Interviewer: The target is a DUF4240 domain-containing protein from Acinetobacter.

Target sequence: MNYEIKNSYFHKIIRDQKFSEFSEVRYSCFLILDYLIVAGRDLEVSFSFDELRENIDQKISDEDFITSVFYLTREDIKILDQGFSAWKAVEDRYVEVRKEKVLRMINSKQFSHPYTGIELTEDQFFEEVIPFFAVTKYFLDHKNDSI

Starting nanobody, numbered sequentially like the target: QVQLQESGGGLVQAGGSLRLSCAASGGFSGFFAIAWFRQAPGKAREFAAGILVKIDSTDYEDSVKGRFTISRDNAKNTMYLQMNSLKPEDTAVYYCAARSYSPKIGGYSEAAYDYWGKGTQVTVSS

Folding the sequences together gives this model.
């Protein structure tokens, strides 16, 4: 694995994190960051897990990849924010669902479709309610800053 | 089946210290994250401190930063919470929690945690 660390504000933040030496999480963070600098052009662009996965080195384990995505959502990192969307038939598109509503359903284990109200199993709920990731304003403000 | 068991709670004077322990049957290597949550009387259970297991990255709720230290000992399959400079507002039941890998939920929301201990009471007197 030959990765040259770039000289940017966010690359320095990721470089300076104290990670276990036995994982590729830092490398995964760098690859996701490189992709987001190009593809994350405004607050309206969103990414699925699959889109992030397909655009980085496929040899990285799923555990390292998942860890790196959620690491980038930490409040002290603040590169990504997680949202949820569901199909809204009256608007003929996916529409963002309030995160608090999704989290309450997960916590209570009482699932329904956010827009139709139809009761769902947990598996059906996560087929209908799709997690997505968007870059933050903080990311957009600093992504082109150099050290 | 994973079982989490807390110990080390008790009564302590303000300004004092306690160390909580959480033993995990089977250890921690299979979890995505482990954490301490706390629930003050009449309040919702809230995140206090956590570890992303794969990378040993720690995180803290703002009100405990600098006073609490989360750690783990892999040889003993035990997570610790060292609580220093305790205040009456730290009075709560403290829960050890763990979550497996799931691509569905980020962050430290309690909704993301699948395994919970029974809790240990910490009482800080003025």
């Amino acid at each position: 694995m030959n990765y040259e660390i770039k000289n940017s504000y966010f690359h320095k933040i990721i470089r300076d994190q104290k990670f276990s030496e036995f994982s590729e999480v830092r490398y995964s963070c760098f690859l996701i960051l490189d992709y987001l600098i190009v593809a994350g052009r405004d607050l309206e662009v969103s990414f699925s897990f699959d889109e992030l996965r397909e655009n980085i080195d496929q040899k990285i384990s799923d555990e390292d990849f998942i860890t790196s995505v959620f690491y980038l959502t930490r409040e002290d990192i603040k590169i990504l924010d997680q949202g949820f969307s569901a199909w809204k038939a009256v608007e003929d598109r996916y529409v963002e669902v309030r995160k608090e509503k999704v989290l309450r359903m997960i916590n209570s284990k009482q699932f329904s479709h956010p827009y139709t109200g139809i009761e769902l199993t947990e598996d059906q709920f996560f087929e209908e309610v799709i997690p997505f990731f968007a870059v933050t304003k903080y990311f957009l403000d600093h992504k082109n800053d150099s050290i | 089946q994973v079982q989490l068991q807390e110990s080390g709670g008790g009564l302590v004077q303000a300004g004092g210290s306690l160390r909580l322990s959480c033993a995990a049957s089977g250890g921690f290597s299979g979890f995505f994250a482990i954490a301490w949550f706390r629930q003050a009387p009449g309040k919702a259970r809230e995140f206090a401190a956590g570890i992303l297991v794969k990378i040993d990255s720690t995180d803290y709720e703002d009100s405990v930063k600098g006073r609490f230290t989360i750690s783990r000992d892999n040889a003993k399959n035990t997570m610790y919470l060292q609580m220093n400079s305790l205040k009456p507002e730290d009075t709560a039941v403290y829960y050890c929690a763990a979550r497996s890998y799931s691509p569905k939920i980020g962050g430290y929301s309690e909704a993301a945690y699948d395994y919970w201990g029974k809790g240990t009471q910490v009482t800080v007197s003025s």

All structures and outcomes here are computed predictions, not measurements.

Could R99I weaken the interaction with the target?

Designer: Unlikely; it is predicted to strengthen it greatly, and becomes the best design so far. Arg99, in the binder's CDR3 loop, only grazes the target's Phe70, and isoleucine makes no lasting contact, so the benefit probably comes from the loop resettling. Pro103 trades the target's Phe49 for Phe70, Ile105 reaches its Phe84, and Tyr108 its Glu75. Meanwhile Tyr101 leaves the target's Ile66, and Gly106 loses a backbone hydrogen bond to its Gln82.

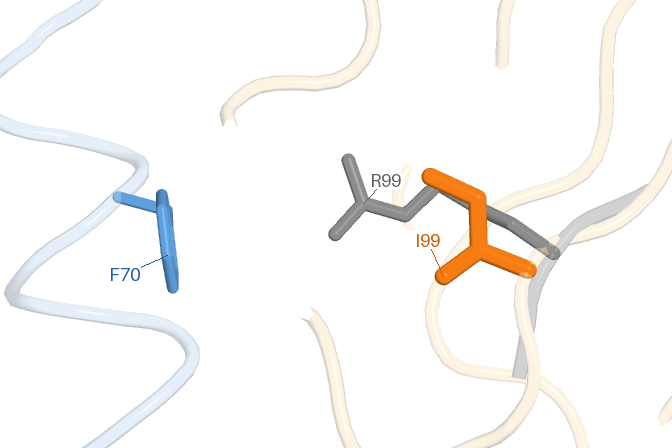
R99I beside the target's Phe70, with the old side chain gray, the new one orange and target residues blue. Each close-up shows one of several predicted models, with close polar atoms joined by dashes; the text counts only contacts that most of the models share.

Interviewer: Is adding F32L, I99K and P103F a gain or a loss for binding?

Designer: A large predicted gain, so these swaps carry forward. In CDR1, Leu32 keeps phenylalanine's contacts with the target's helical Thr67 and Phe70 and adds Ile66, a suitably nonpolar partner. Lys99 now lies against Phe70. Phe103 gives up proline's packing on Ile66 and Phe70 and merely brushes the target's Ile106 and Phe126. The swaps arrive together, so none can take the credit.

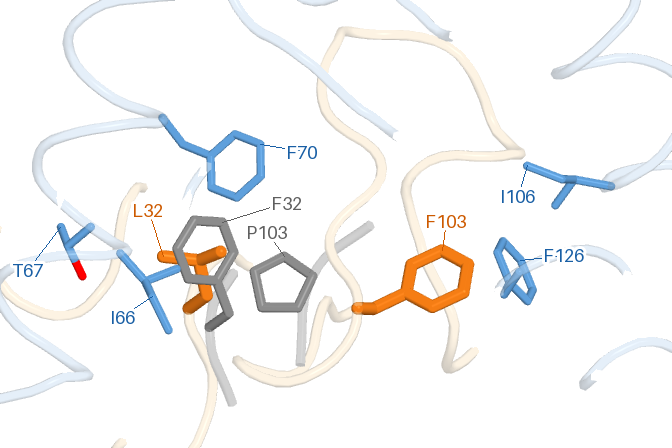
F32L and P103F with the target's Ile66, Thr67, Phe70, Ile106 and Phe126.

Interviewer: Is the variant with I55L, I105P and Y108L predicted to strengthen or weaken binding?

Designer: To weaken it sharply. Leu55, in CDR2, still meets the target's Phe19, Val25 and Tyr71, and adds Thr67. Pro105 loses the target's Ile106, and Leu108 exchanges a hydrogen bond and packing at Glu75 for contact with Phe70. The binder's Lys104 also loses its backbone bond to Gln82. Proline may distort CDR3, but the cause isn't isolated.

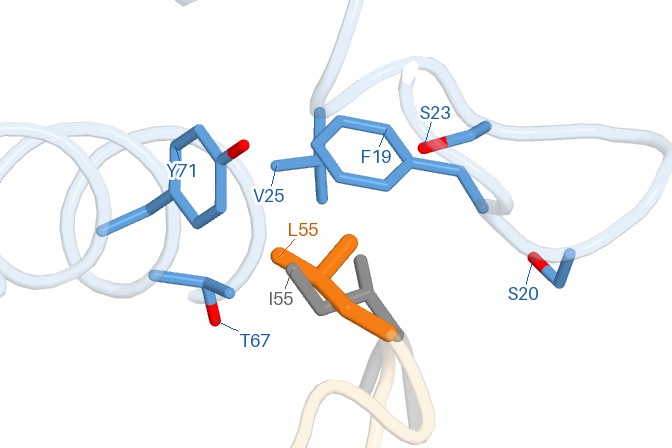
I55L with the target's Phe19, Ser20, Ser23, Val25, Thr67 and Tyr71.

Interviewer: After I55W, does the binder attach better than the best design so far?

Designer: No, it is expected to attach far less well. Tryptophan keeps isoleucine's partners and extends to the target's Arg26 and Cys29, while the binder's Lys54 leaves Ser23 and its Glu110 leaves Asn107. The large ring may be too bulky for this nonpolar site, however much it touches.

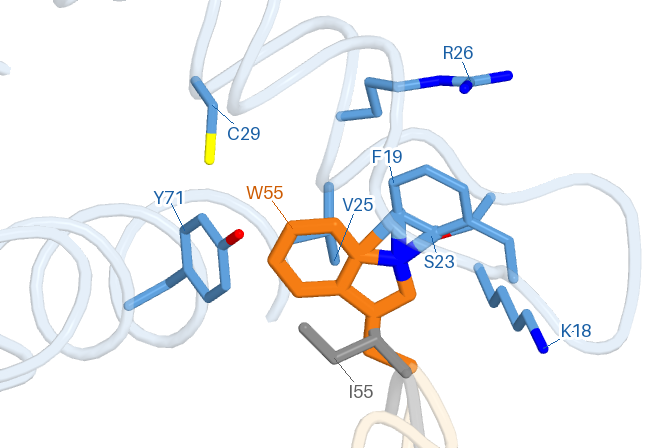
I55W among target residues including Phe19, Val25, Arg26, Cys29 and Tyr71.

Interviewer: Could L32R weaken the interaction?

Designer: Yes, the predicted weakening is large. Of leucine's target partners, Ile66, Thr67 and Phe70, arginine retains only Phe70. The binder's Lys99 also comes off Phe70, and Tyr108 off Glu75. A charged group probably suits this largely hydrophobic helix face poorly.

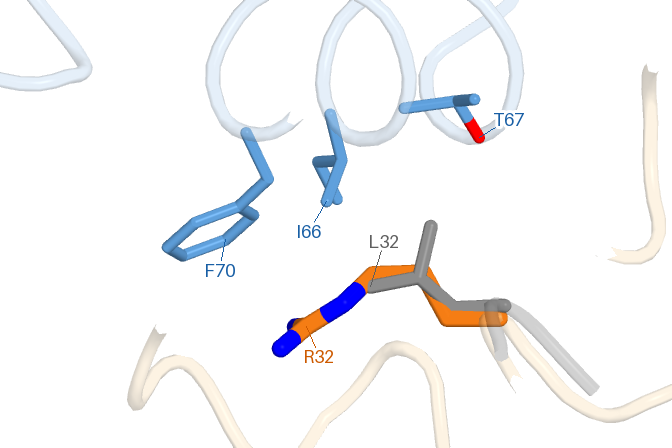
L32R beside the target's Ile66, Thr67 and Phe70.

Interviewer: Are F103R, K104L and Y108R together a gain or a loss?

Designer: Seemingly neither; predicted binding hardly moves. Arg103 forms a salt bridge with the target's Glu122, and Arg108 forms one with Glu75 in place of tyrosine's hydrogen bond. Leu104 keeps the target's Phe49 and the backbone bond to Gln82, but loses Ile66. Exposed salt bridges often earn little, because water already satisfies the charges. The swaps aren't kept.

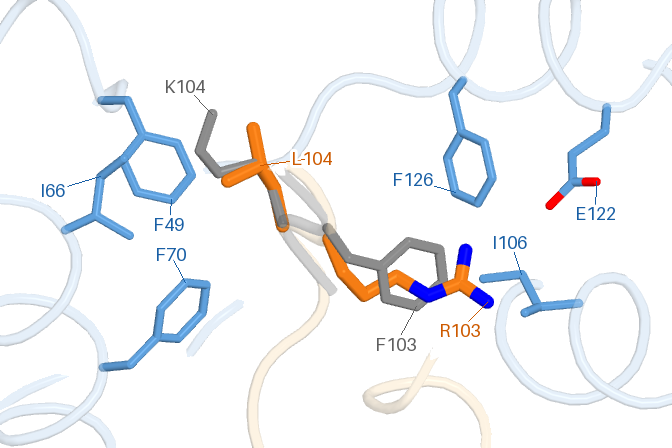
K104L and F103R with the target's Phe49, Ile66, Phe70, Ile106, Glu122 and Phe126.

Interviewer: Are Y101F, I105T and E110D predicted to strengthen or weaken binding?

Designer: To weaken it greatly, and the binder shifts on the target. Phe101 keeps tyrosine's contacts with the target's Glu63 and Ile66. Thr105 holds Phe126 but loses Phe84 and Ile106, while Asp110 moves from Asn107 to Phe70 and Gln82. The smaller, polar threonine may anchor CDR3 poorly, though this variant can't single it out.

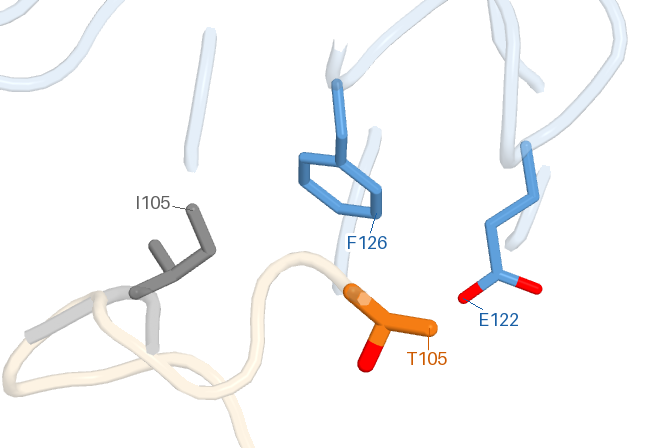
I105T near the target's Glu122 and Phe126, with the old binder laid onto the new pose.

Interviewer: After E110S, does the binder attach better?

Designer: No, about as before in the prediction. Glu110 in CDR3 rests against the target's Asn107, and serine hydrogen-bonds to it instead. That suggests neither glutamate's charge nor its length is essential. The best design so far stands.

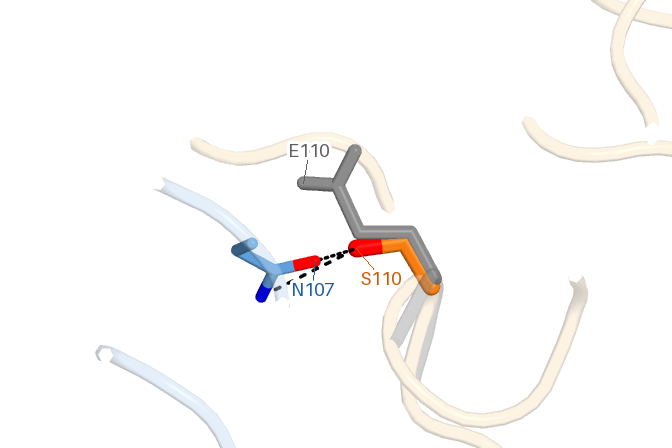
E110S beside the target's Asn107.

Interviewer: Could K54M, T58E and Y101K weaken the interaction?

Designer: Yes, they are predicted to weaken it plainly. Met54 touches the target's Glu63 and Thr67 but cannot make lysine's salt bridges to Glu63 and Asp64. Lys101 gains a bridge to Glu63 while losing Ile66, and Glu58 preserves the backbone bond to the target's Arg74. Removing the charge at 54 is a plausible cause, as is the lost packing at 101.

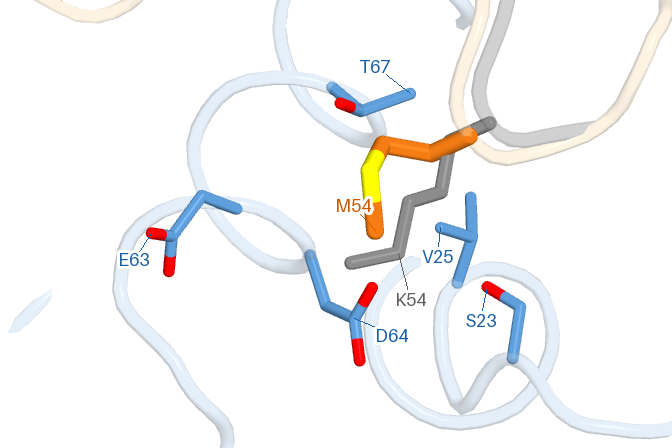
K54M with the target's Ser23, Val25, Glu63, Asp64 and Thr67.

Interviewer: Is the L32F, I55F and Y108N variant a gain or a loss?

Designer: A large predicted loss. No reliable binding arrangement emerges, so there are no new contacts to read. The swaps disturb Leu32 by the target's Phe70, Ile55 by its Phe19, and Tyr108 by its Glu75. Earlier designs dock with Phe32, so I suspect the other swaps more.

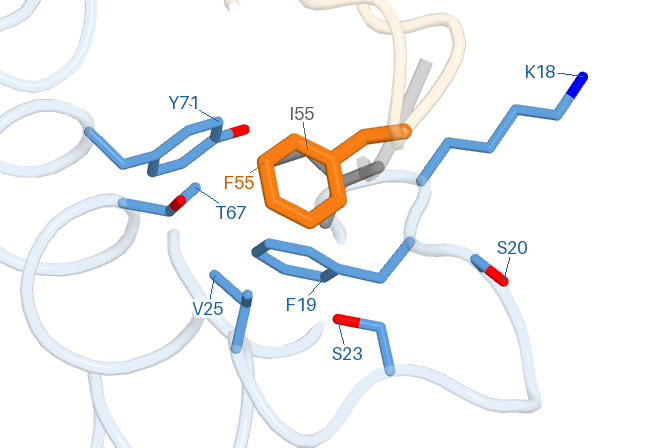
I55F among target residues including Phe19, Val25, Thr67 and Tyr71.

Interviewer: Is I55R predicted to strengthen or weaken binding?

Designer: To weaken it severely, again without a trustworthy docked structure. Isoleucine nestles against the target's Phe19, Val25 and Tyr71, and a long, charged arginine is presumably hard to bury there.

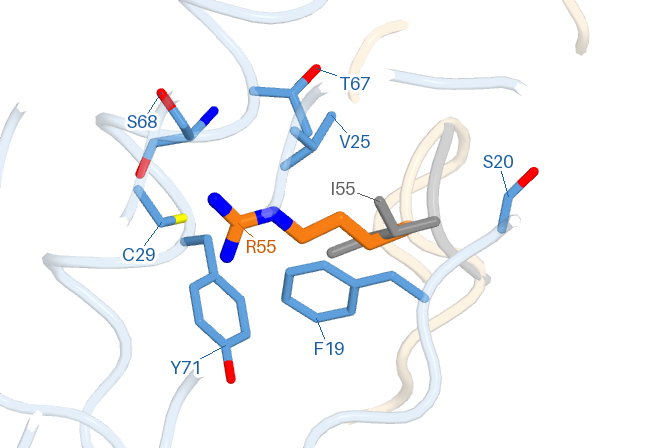
I55R laid onto the earlier design's pose, near target residues including Phe19, Val25 and Tyr71.

Interviewer: After Y101F alone, does the binder attach better?

Designer: No, modelled binding stays about the same, so tyrosine remains. Either ring sits against the target's Glu63 and Ile66, making the hydroxyl look dispensable. That points to I105T or E110D as the trouble in the earlier combination.

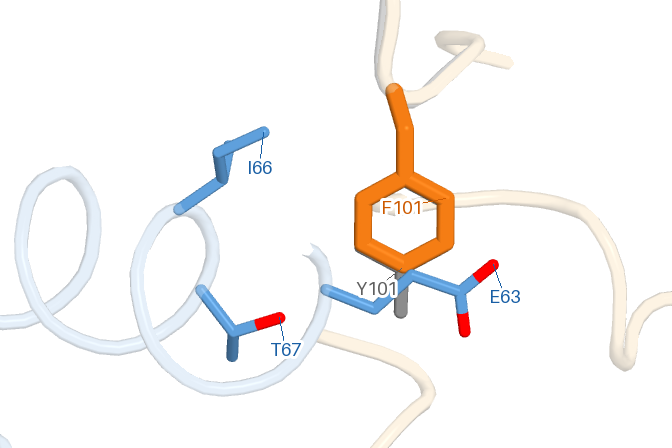
Y101F beside the target's Glu63, Ile66 and Thr67.

Interviewer: Could Y108R alone weaken the interaction?

Designer: Unlikely; predicted binding stays similar, and the swap isn't adopted. Tyrosine lies along the target's Glu75 and hydrogen-bonds to its backbone. Arginine keeps the packing and substitutes a salt bridge, apparently an even trade. The binder's Lys54 leaves Ser23, as it does in other neutral variants, so that contact looks minor.

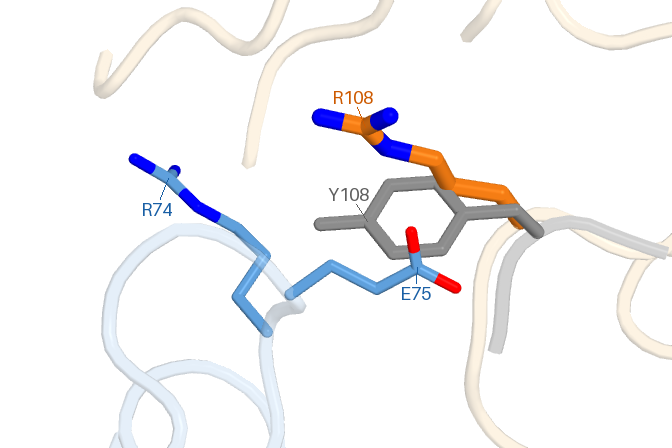
Y108R with the target's Arg74 and Glu75.

Interviewer: Is T58H a gain or a loss?

Designer: The prediction calls it a wash, so threonine stays. This CDR2 residue bonds to the target's Arg74 through its backbone, which histidine does equally. The side chain seems to matter little.

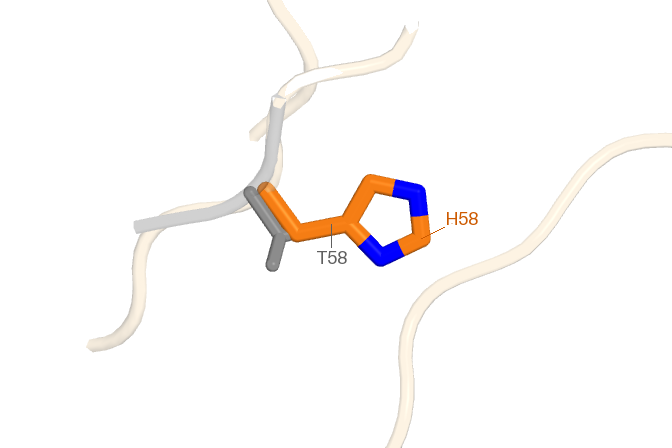
T58H, with no target residue close enough to be drawn.

Interviewer: Is Y108E predicted to strengthen or weaken binding?

Designer: To weaken it plainly. Glutamate loses tyrosine's hydrogen bond and scarcely reaches the target's Glu75. Like charges probably repel, which fits arginine being tolerated here. New packing of the binder's Phe103 on the target's Phe49 and Ile66 doesn't compensate.

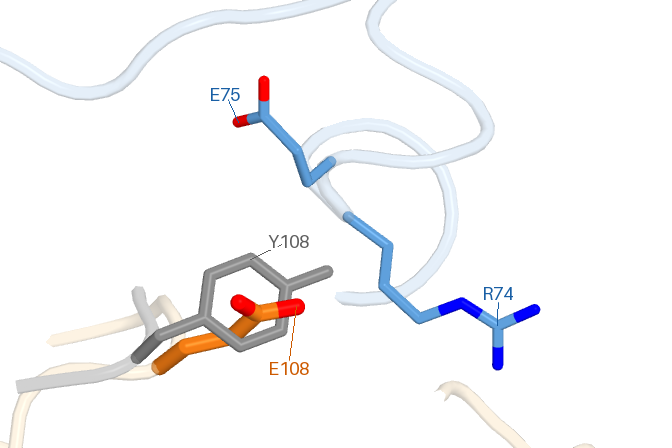
Y108E with the target's Arg74 and Glu75.

Interviewer: After I105W, does the binder attach better?

Designer: No, far less well in the model. Isoleucine fits among the target's Phe84, Ile106 and Phe126. Tryptophan keeps only Phe84 of these and turns toward the target's Lys99 and Val102. The binder's Glu110 and Ala111 also lose their hold on Asn107. The ring probably doesn't fit, and displaces the neighboring stretch of CDR3.

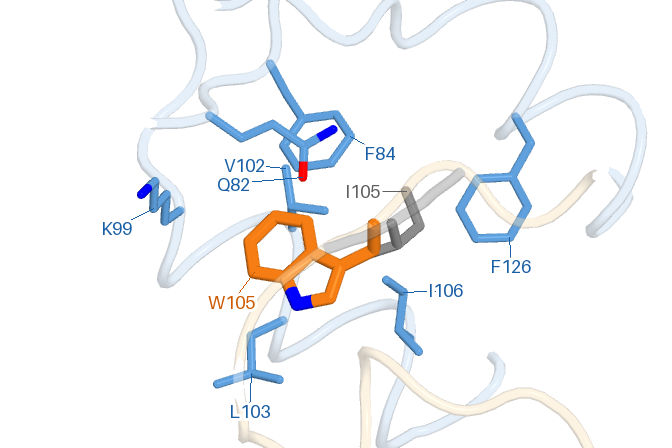
I105W among target residues including Phe84, Lys99, Val102, Ile106 and Phe126.

Interviewer: Could S57F, Y101F and Y108F weaken the interaction?

Designer: Yes, by a wide predicted margin. In CDR2, Phe57 replaces serine's hydrogen bond to the target's Arg74 with packing on Gln17, Tyr71 and Arg74. Phe108, lacking a hydroxyl, loses Glu75 and just skims Arg74. Phe101 keeps its contacts and is neutral alone, so the lost polar interactions at 57 or 108 are likelier causes.

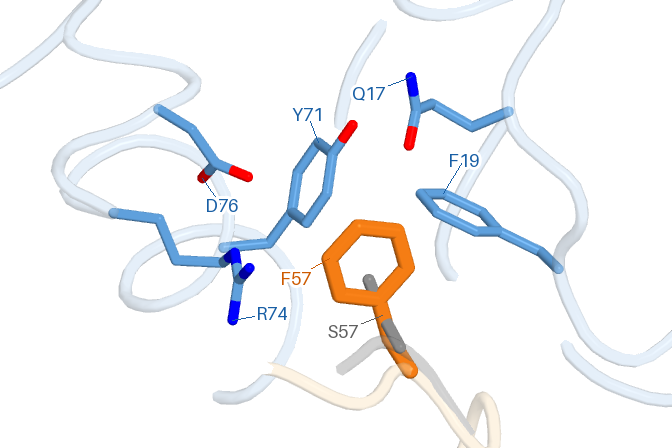
S57F with the target's Gln17, Phe19, Tyr71, Arg74 and Asp76.

Interviewer: Are Y101W, K104F and I105M a gain or a loss?

Designer: A large loss in predicted binding. Trp101 still meets the target's Glu63 and Ile66. Phe104 keeps the backbone bond to Gln82 but loses Phe49 and Ile66. Met105 holds Phe84 but exchanges the target's Ile106 and Phe126 for its Leu103. Blame can't be apportioned, though shape seems to matter more than hydrophobicity alone.

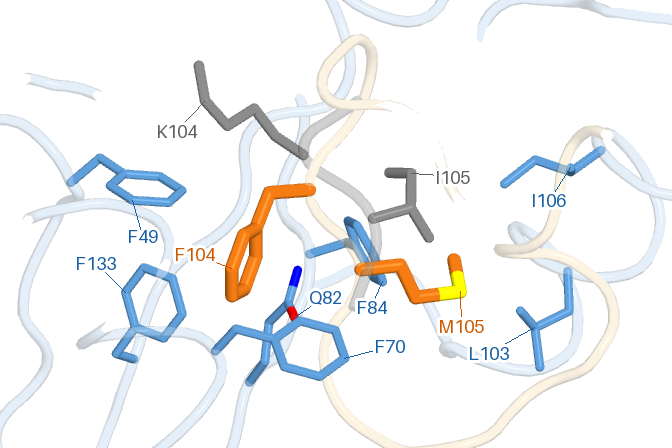
K104F and I105M among target residues including Phe49, Gln82, Phe84, Leu103 and Ile106.

Interviewer: Which design is best overall?

Designer: The second variant, which differs from the start by F32L, R99K and P103F. It is predicted to bind far better than the start, with a confidently modelled interface.

Its sequence: QVQLQESGGGLVQAGGSLRLSCAASGGFSGFLAIAWFRQAPGKAREFAAGILVKIDSTDYEDSVKGRFTISRDNAKNTMYLQMNSLKPEDTAVYYCAAKSYSFKIGGYSEAAYDYWGKGTQVTVSS

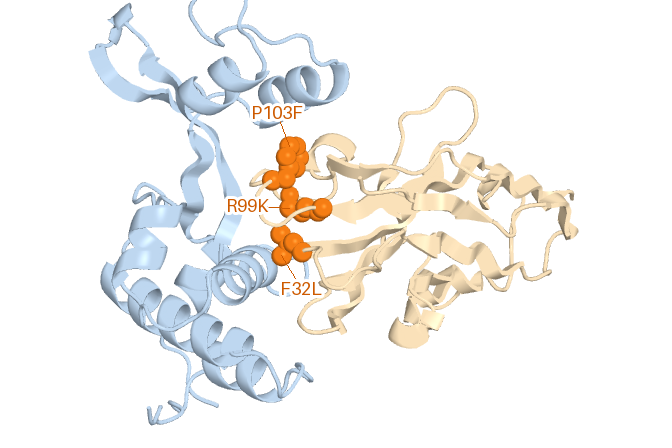
The final complex, with the target pale blue, the binder pale orange and side chains that differ from the start as orange spheres.

Interviewer: What does this target want from a binder?

Designer: The predictions favor compact hydrophobic side chains at the main anchors: binder Ile55 against the target's Phe19, Val25 and Tyr71, Ile105 against its Phe84, Ile106 and Phe126, and Leu32 against its Ile66, Thr67 and Phe70. Every variant altering either isoleucine fares much worse, although only some isolate the swap.

Around these, they favor Lys99 on the target's Phe70, an aromatic ring at 101 on Glu63 and Ile66, and tyrosine or arginine at 108 beside Glu75. On evidence from combined swaps, they also favor keeping Lys54 by the target's Glu63 and Asp64, Ser57 by Arg74, and Lys104 along Phe49 and Ile66 with its backbone bonded to Gln82. Binder positions 58 and 110 tolerate some change.

They disfavor tryptophan at 55 or 105, arginine at 32 or 55, and a negative charge at 108. Extra contacts or salt bridges do not by themselves improve predicted binding; a close fit at the anchors appears to count for more.